A minibinder for an ABC-type quaternary amine transporter

A phenylalanine in a surface loop marks this binding site on a bacterial ABC-type quaternary amine transporter. Near it lie a proline, a tyrosine and an arginine, while a second loop presents a row of aliphatic side chains. All structures and outcomes discussed here are computed predictions that no experiment has checked.

The target sequence is: MSEIVCNHVKKAYGETIVLHDVSFTIQPYERISIIGGSGSGKTTLLKLLNALILPDEGSIQIDGIDISTMDANLLRQSIGYVIQSIGLFPHMTIYDNITYVLRLKKWDAIRMQQRVEELLHIVDLDATLLTRYPDELSGGQKQRVGIARALAADPKVVLMDEAFGAVDEITRHTLQEELLRIHAVDPFTLVFVTHDIKEALYLGERVMVMKDGCVEQFDTAQHIRQHPKTAFVKQLLSYL

The starting binder, with 73 residues and three helices, is: MEREFTREEFYYANLILHEIFGDSAKDAEELANEFLKDFDKDPLYQNLGMTLEELKEEYEELKRYDELRKARQ

Helix 1 of the binder lies against target Phe89 and Tyr100, helix 2 reaches target His91, and helix 3 covers target Leu52, Ile53 and Leu54. All mutations are in the binder. Each mutant is made from and compared with the current lead, initially the starting design.

The first mutant combines p.Gly22Ser, p.Asp42Val and p.Arg69Leu. The backbone of Gly22 hydrogen-bonds to target Gln77, Asp42 has no stable partner, and Arg69 contacts target Leu54 and bonds to the backbone of target Ser68 and Met70. The set is predicted to impair binding. No reliable bound arrangement emerges, so the cause cannot be assigned.

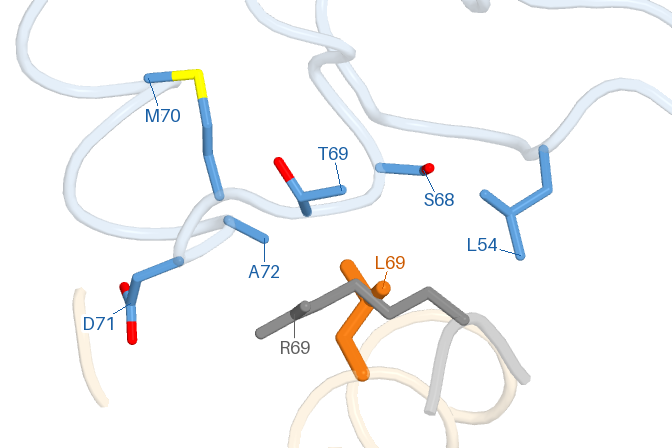
Binder p.Arg69Leu is overlaid on the starting pose near target Leu54, Ser68 and Met70, with the old side chain gray, the new one orange and target residues blue. The close-ups each come from a single predicted structure, whose polar contacts are dashed; the discussion ignores those that don't recur across predictions.

In p.Ser24His, p.Leu31Val and p.Glu61Asp, only the glutamate starts with substantial contacts: a salt bridge to target Lys11, a hydrogen bond to Tyr13 and packing against Ile53. The result is computed to be unfavorable, and the binder's placement is uncertain. The shorter aspartate may fall short of those partners.

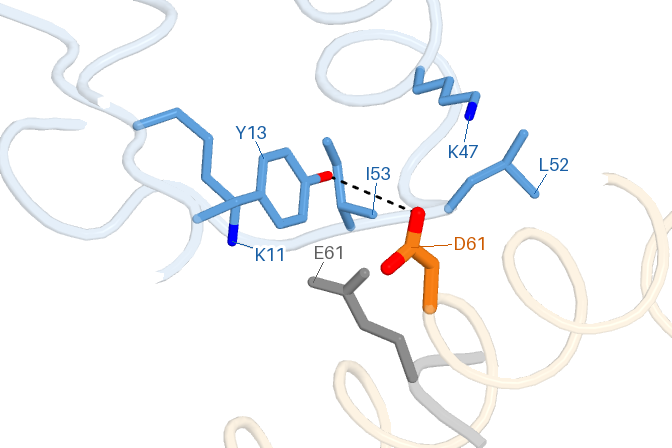
Binder p.Glu61Asp is shown with target Lys11, Tyr13 and Ile53.

The pair p.Phe21Leu and p.Gln46Met replaces a helix 1 ring lying among target Ile83, Tyr100, Val101 and Arg149, and an unengaged loop glutamine. It is predicted to improve binding greatly and becomes the current lead. Leu21 rests against target Phe89, Tyr100 and Arg149, and Met46 against target Phe89 and Pro90. Leucine may fit this hollow better than a rigid ring, although either mutation could contribute.

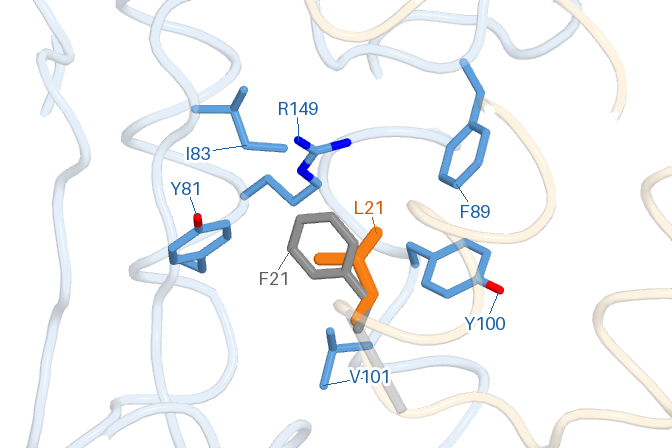
Binder p.Phe21Leu sits among target Phe89, Tyr100 and Arg149.

Next come p.Leu31Ile, at a helix 2 residue grazing target Tyr100, and p.Glu58Asp, at a helix 3 salt bridge to target Lys47. Together they are computed to be strongly unfavorable. Both interactions persist and contacts elsewhere are gained as well as lost, leaving the large penalty unexplained.

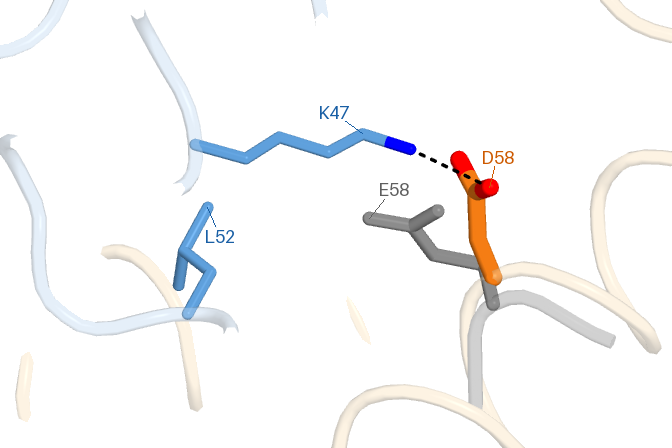
Binder p.Glu58Asp appears beside target Lys47 and Leu52.

The mutations p.Phe10Met and p.Tyr45Val replace a helix 1 ring resting on target Pro90 and His91 and a loop ring with no regular partner. They are predicted to impair binding severely. Both new residues merely brush target Pro90, suggesting that the broad phenyl face supplies useful packing.

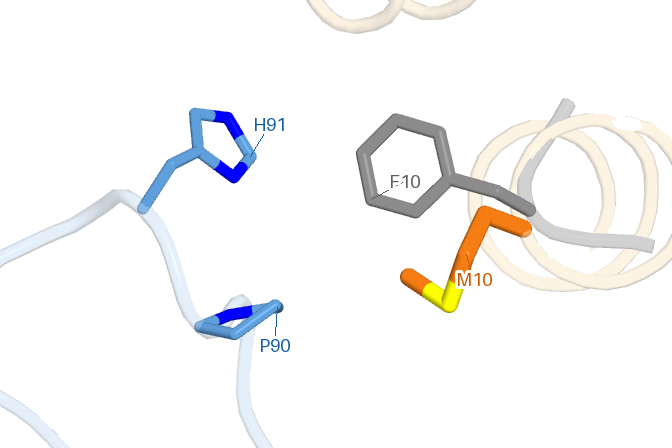
Binder p.Phe10Met is drawn with target Pro90 and His91.

With p.Gly49Ser and p.Asp66Ala, the original residues lightly touch target Ser85 and Ala72, respectively. This mutant is computed to be unfavorable. Ser49 makes a main-chain hydrogen bond with target Ser85, Ala66 has no lasting contact, and packing shifts elsewhere. Losing glycine's flexibility might strain the loop.

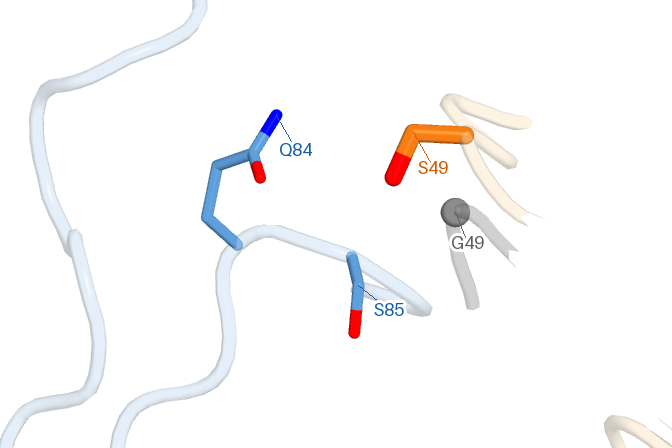
Binder p.Gly49Ser lies near target Gln84 and Ser85.

Another mutant carries p.Leu21Gly, p.Glu61Trp and p.Leu68Val, at residues that respectively meet target Phe89, pair with target Lys11 and skim target Leu54. The combination is predicted to impair binding greatly and gives no dependable pose. An emptied hydrophobic hollow and a lost charge pair are both plausible causes.

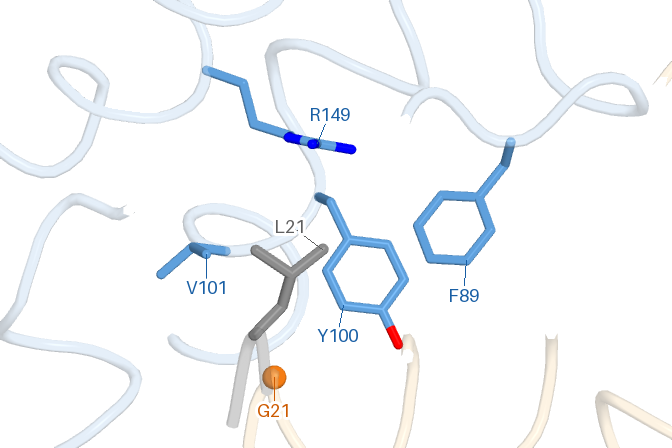
Binder p.Leu21Gly is overlaid on the lead's pose near target Phe89, Tyr100 and Arg149.

Among p.Tyr45Asp, p.Tyr65Phe and p.Leu68Arg, the main contact residue is Tyr65, which covers target Ala51 through Leu54 and Ala72. The trio is computed to be unfavorable. Arg68 now packs against target Leu54, but Phe65 loses target Leu52, and binder Glu61 loses its hydrogen bond to target Tyr13. Helix 3 may be seated less well.

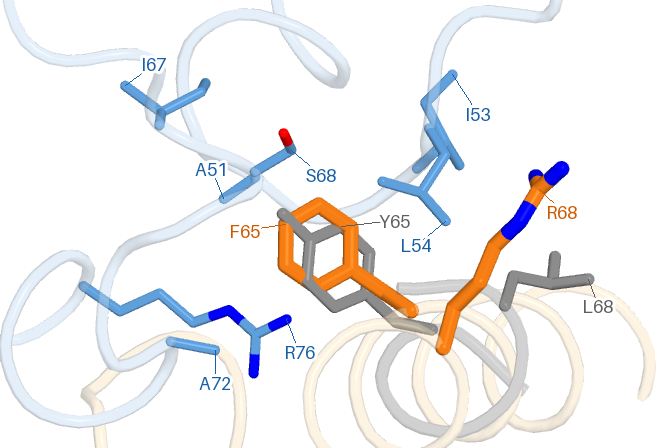
Binder p.Tyr65Phe and p.Leu68Arg appear with target Ile53, Leu54 and Ala72.

The mutations p.Glu19Tyr and p.Arg69Leu alter residues that, in the current lead, graze target Arg76 and lean on target Ser68. Predicted binding is essentially unchanged, and neither is kept. Tyr19 remains peripheral, while Leu69 meets target Leu54 and Ser68, so nonpolar packing may substitute for the arginine.

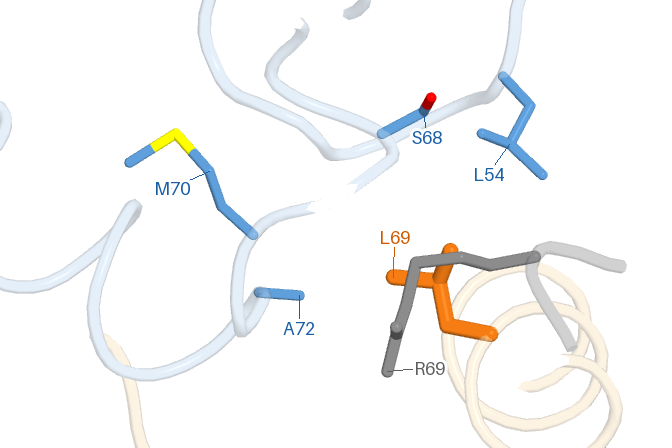
Binder p.Arg69Leu is shown beside target Leu54 and Ser68.

In p.Asp23Trp, p.Ser24Tyr and p.Phe35Gln, the aspartate bonds to target Tyr100 and touches Leu104, the serine brushes target Asn73, and the phenylalanine rests on target Met92. The outcome is computed to be highly unfavorable. Trp23 retains both partners and Tyr24 bonds to target Asp71, but Gln35 scarcely reaches target Phe89 and Met92. Lost helix 2 packing may outweigh the additions.

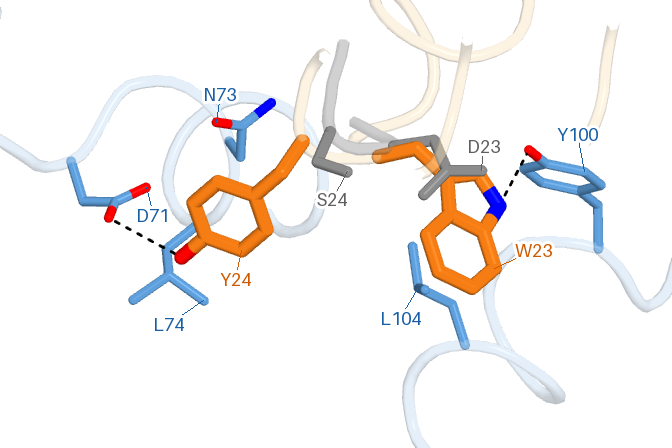
Binder p.Asp23Trp and p.Ser24Tyr are drawn with target Asp71, Asn73, Tyr100 and Leu104.

The pair p.Leu21Pro and p.Arg72Tyr changes the leucine beside target Phe89 and an arginine bonded to the backbone of target Pro55. It is predicted to impair binding sharply, with no well-defined complex. Proline lacks an amide hydrogen and may distort the end of helix 1.

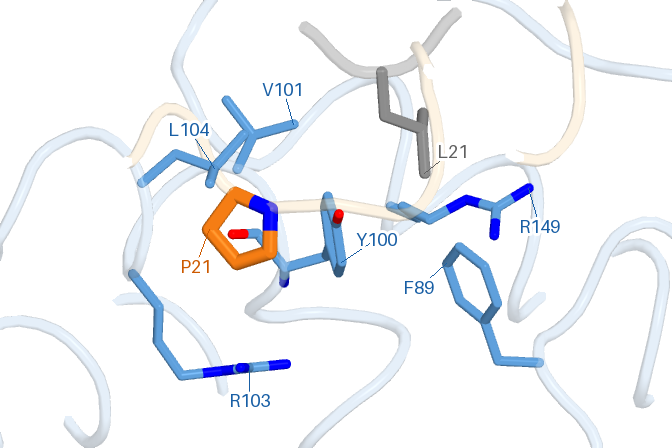
Binder p.Leu21Pro is superposed on the lead's pose near target Phe89 and Tyr100.

The same two positions change in p.Leu21Ile, p.Tyr65Leu and p.Arg72Met, along with the ring covering the target's aliphatic loop. This set is computed to be very unfavorable. The binder cannot be placed reliably, perhaps because both hydrophobic patches are disturbed at once.

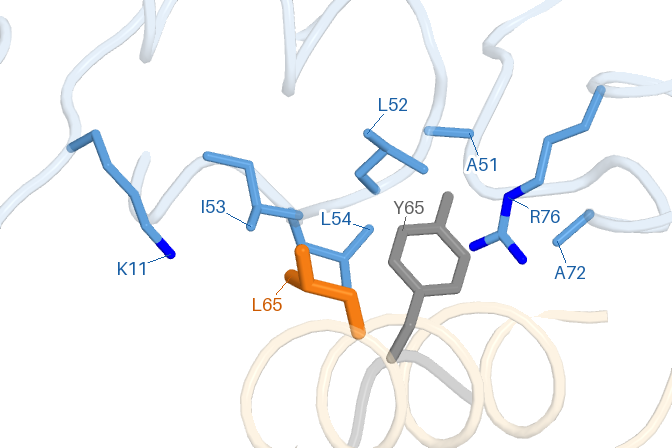
Binder p.Tyr65Leu is overlaid on the lead's pose beside target Leu52, Ile53 and Leu54.

With p.Leu17Ser and p.Arg72Lys, the contacts concerned are leucine packing on target Gly87 and Phe89, and the bond to target Pro55. These mutations are predicted to impair binding greatly, and the pose is unresolved. A small polar serine is probably poor cover for the target's phenyl ring.

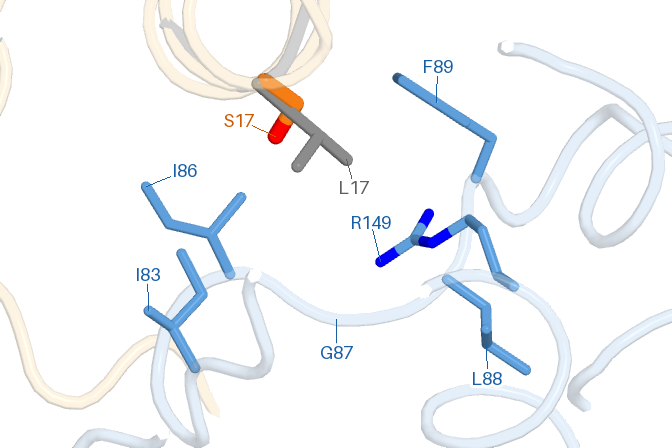
Binder p.Leu17Ser appears with target Gly87, Phe89 and Arg149.

The mutations p.Leu17Phe and p.Leu21Tyr exchange two leucines touching target Phe89 for aromatics. The exchange is computed to be strongly unfavorable. No trustworthy complex results, possibly because the rings crowd a space suited to leucine.

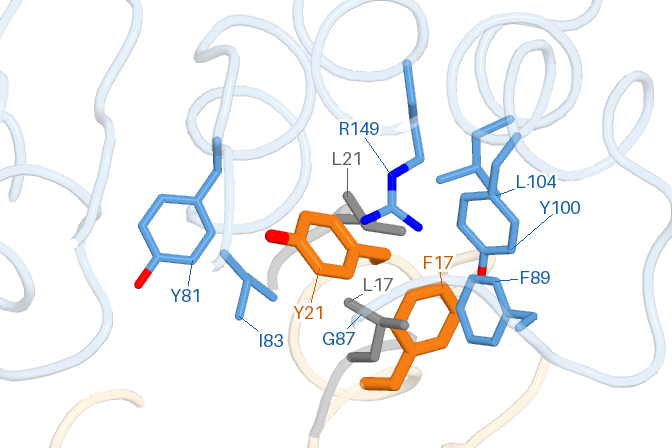
Binder p.Leu17Phe and p.Leu21Tyr are superposed on the lead's pose near target Phe89, Tyr100 and Arg149.

Three loop positions change in p.Phe5Leu, p.Asp23Val and p.Met46Gln. Phe5 has no consistent partner, Asp23 bonds to target Tyr100, and Met46 touches target Phe89 and Pro90. The mutant is computed to be favorable and becomes the current lead. Leu5 grazes target Pro90, Val23 packs against target Tyr100 and Leu104, and the restored Gln46 bonds to the backbone of target Ile86 and Leu88. Methionine thus seems dispensable, which points to Leu21 as the likelier source of the earlier gain.

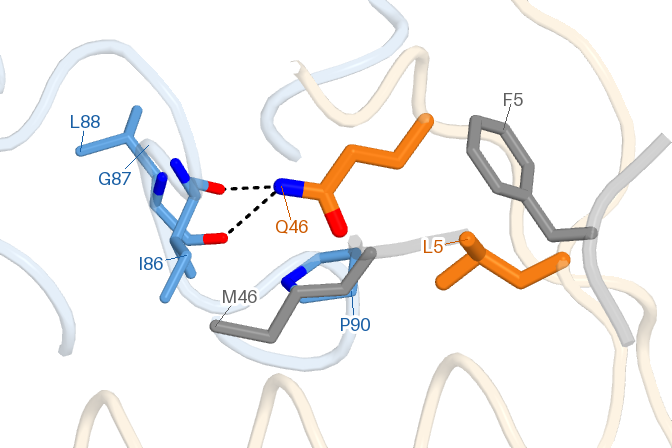
Binder p.Met46Gln and p.Phe5Leu appear near target Ile86, Leu88 and Pro90, with the old binder overlaid on the new pose.

In p.Ile20Glu, p.Leu21Ile and p.Gln73Thr, Ile20 starts against target Leu52, Tyr81 and Ile83, Leu21 occupies its hollow, and Gln73 is free. The changes are predicted to impair binding. Ile21 keeps leucine's partners, and both helix 1 replacements add backbone hydrogen bonds, but Glu20 loses target Ile83 and binder Tyr65 loses target Ala51 and Leu52. Placing a charge on a nonpolar surface may be the cost.

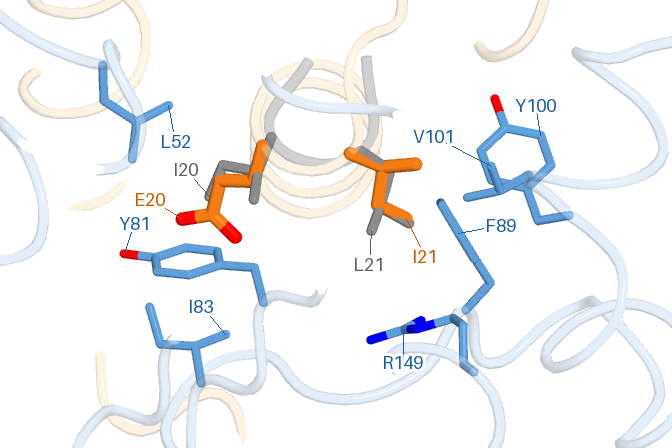
Binder p.Ile20Glu and p.Leu21Ile are shown with target Leu52, Tyr81, Phe89 and Tyr100.

The pair p.His18Leu and p.Asp42Arg replaces a histidine that touches target Phe89 and hydrogen-bonds to Tyr100, and an unengaged loop aspartate. It is predicted to improve binding, and both mutations are kept. Leu18 packs against both target rings without the hydrogen bond, while Arg42 lies on target Tyr133 and forms a salt bridge with Asp135. Better nonpolar matching, the new charge pair or both may be responsible.

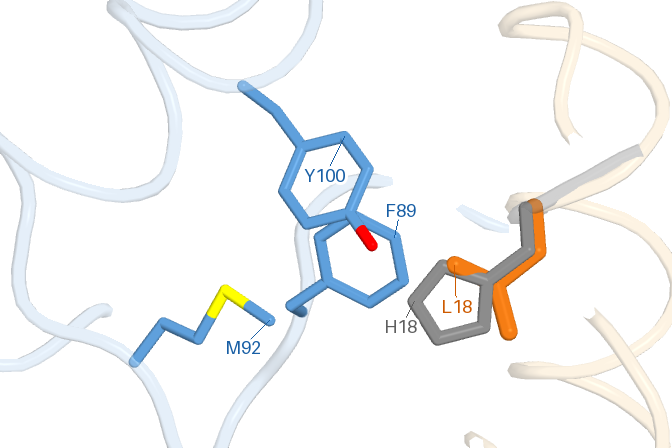
Binder p.His18Leu is drawn with target Phe89, Met92 and Tyr100.

This mutant is the best overall and is computed to be far more favorable than the start. It carries p.Phe5Leu, p.His18Leu, p.Phe21Leu, p.Asp23Val and p.Asp42Arg.

Its sequence is: MERELTREEFYYANLILLEILGVSAKDAEELANEFLKDFDKRPLYQNLGMTLEELKEEYEELKRYDELRKARQ

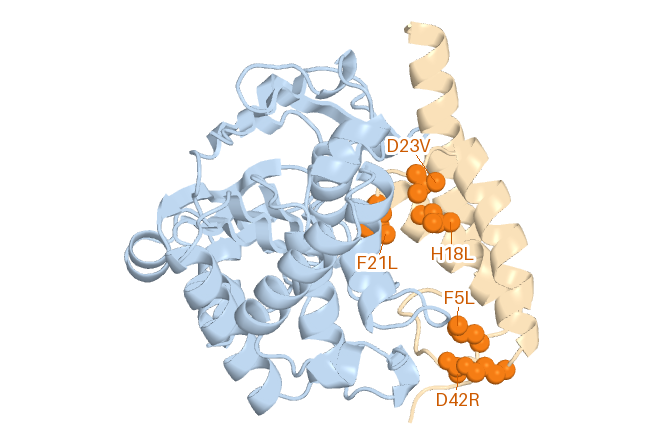
The final complex has the target in pale blue and the binder in pale orange, with side chains that differ from the start as orange spheres.

The predictions favor a binder that surrounds target Phe89 and Tyr100 with leucines at positions 17, 18 and 21, supported by Phe10 and Phe35 along target Pro90 to Met92. Binder Ile20 and Tyr65 cover the patch around target Leu52, and Val23 meets target Leu104. At the polar rim, the favored design pairs Arg42 with target Asp135, Glu58 and Glu61 with target Lys47, and Gln46 with the target backbone, while retaining loop glycines 22 and 49. Because the mutations come in groups, these individual preferences remain inferences. The predictions argue against polar or aromatic residues at 17, glycine, proline or aromatics at 21, a negative charge at 20, shorter acids at 58 and 61, and removal of the rings at 10, 35 and 65.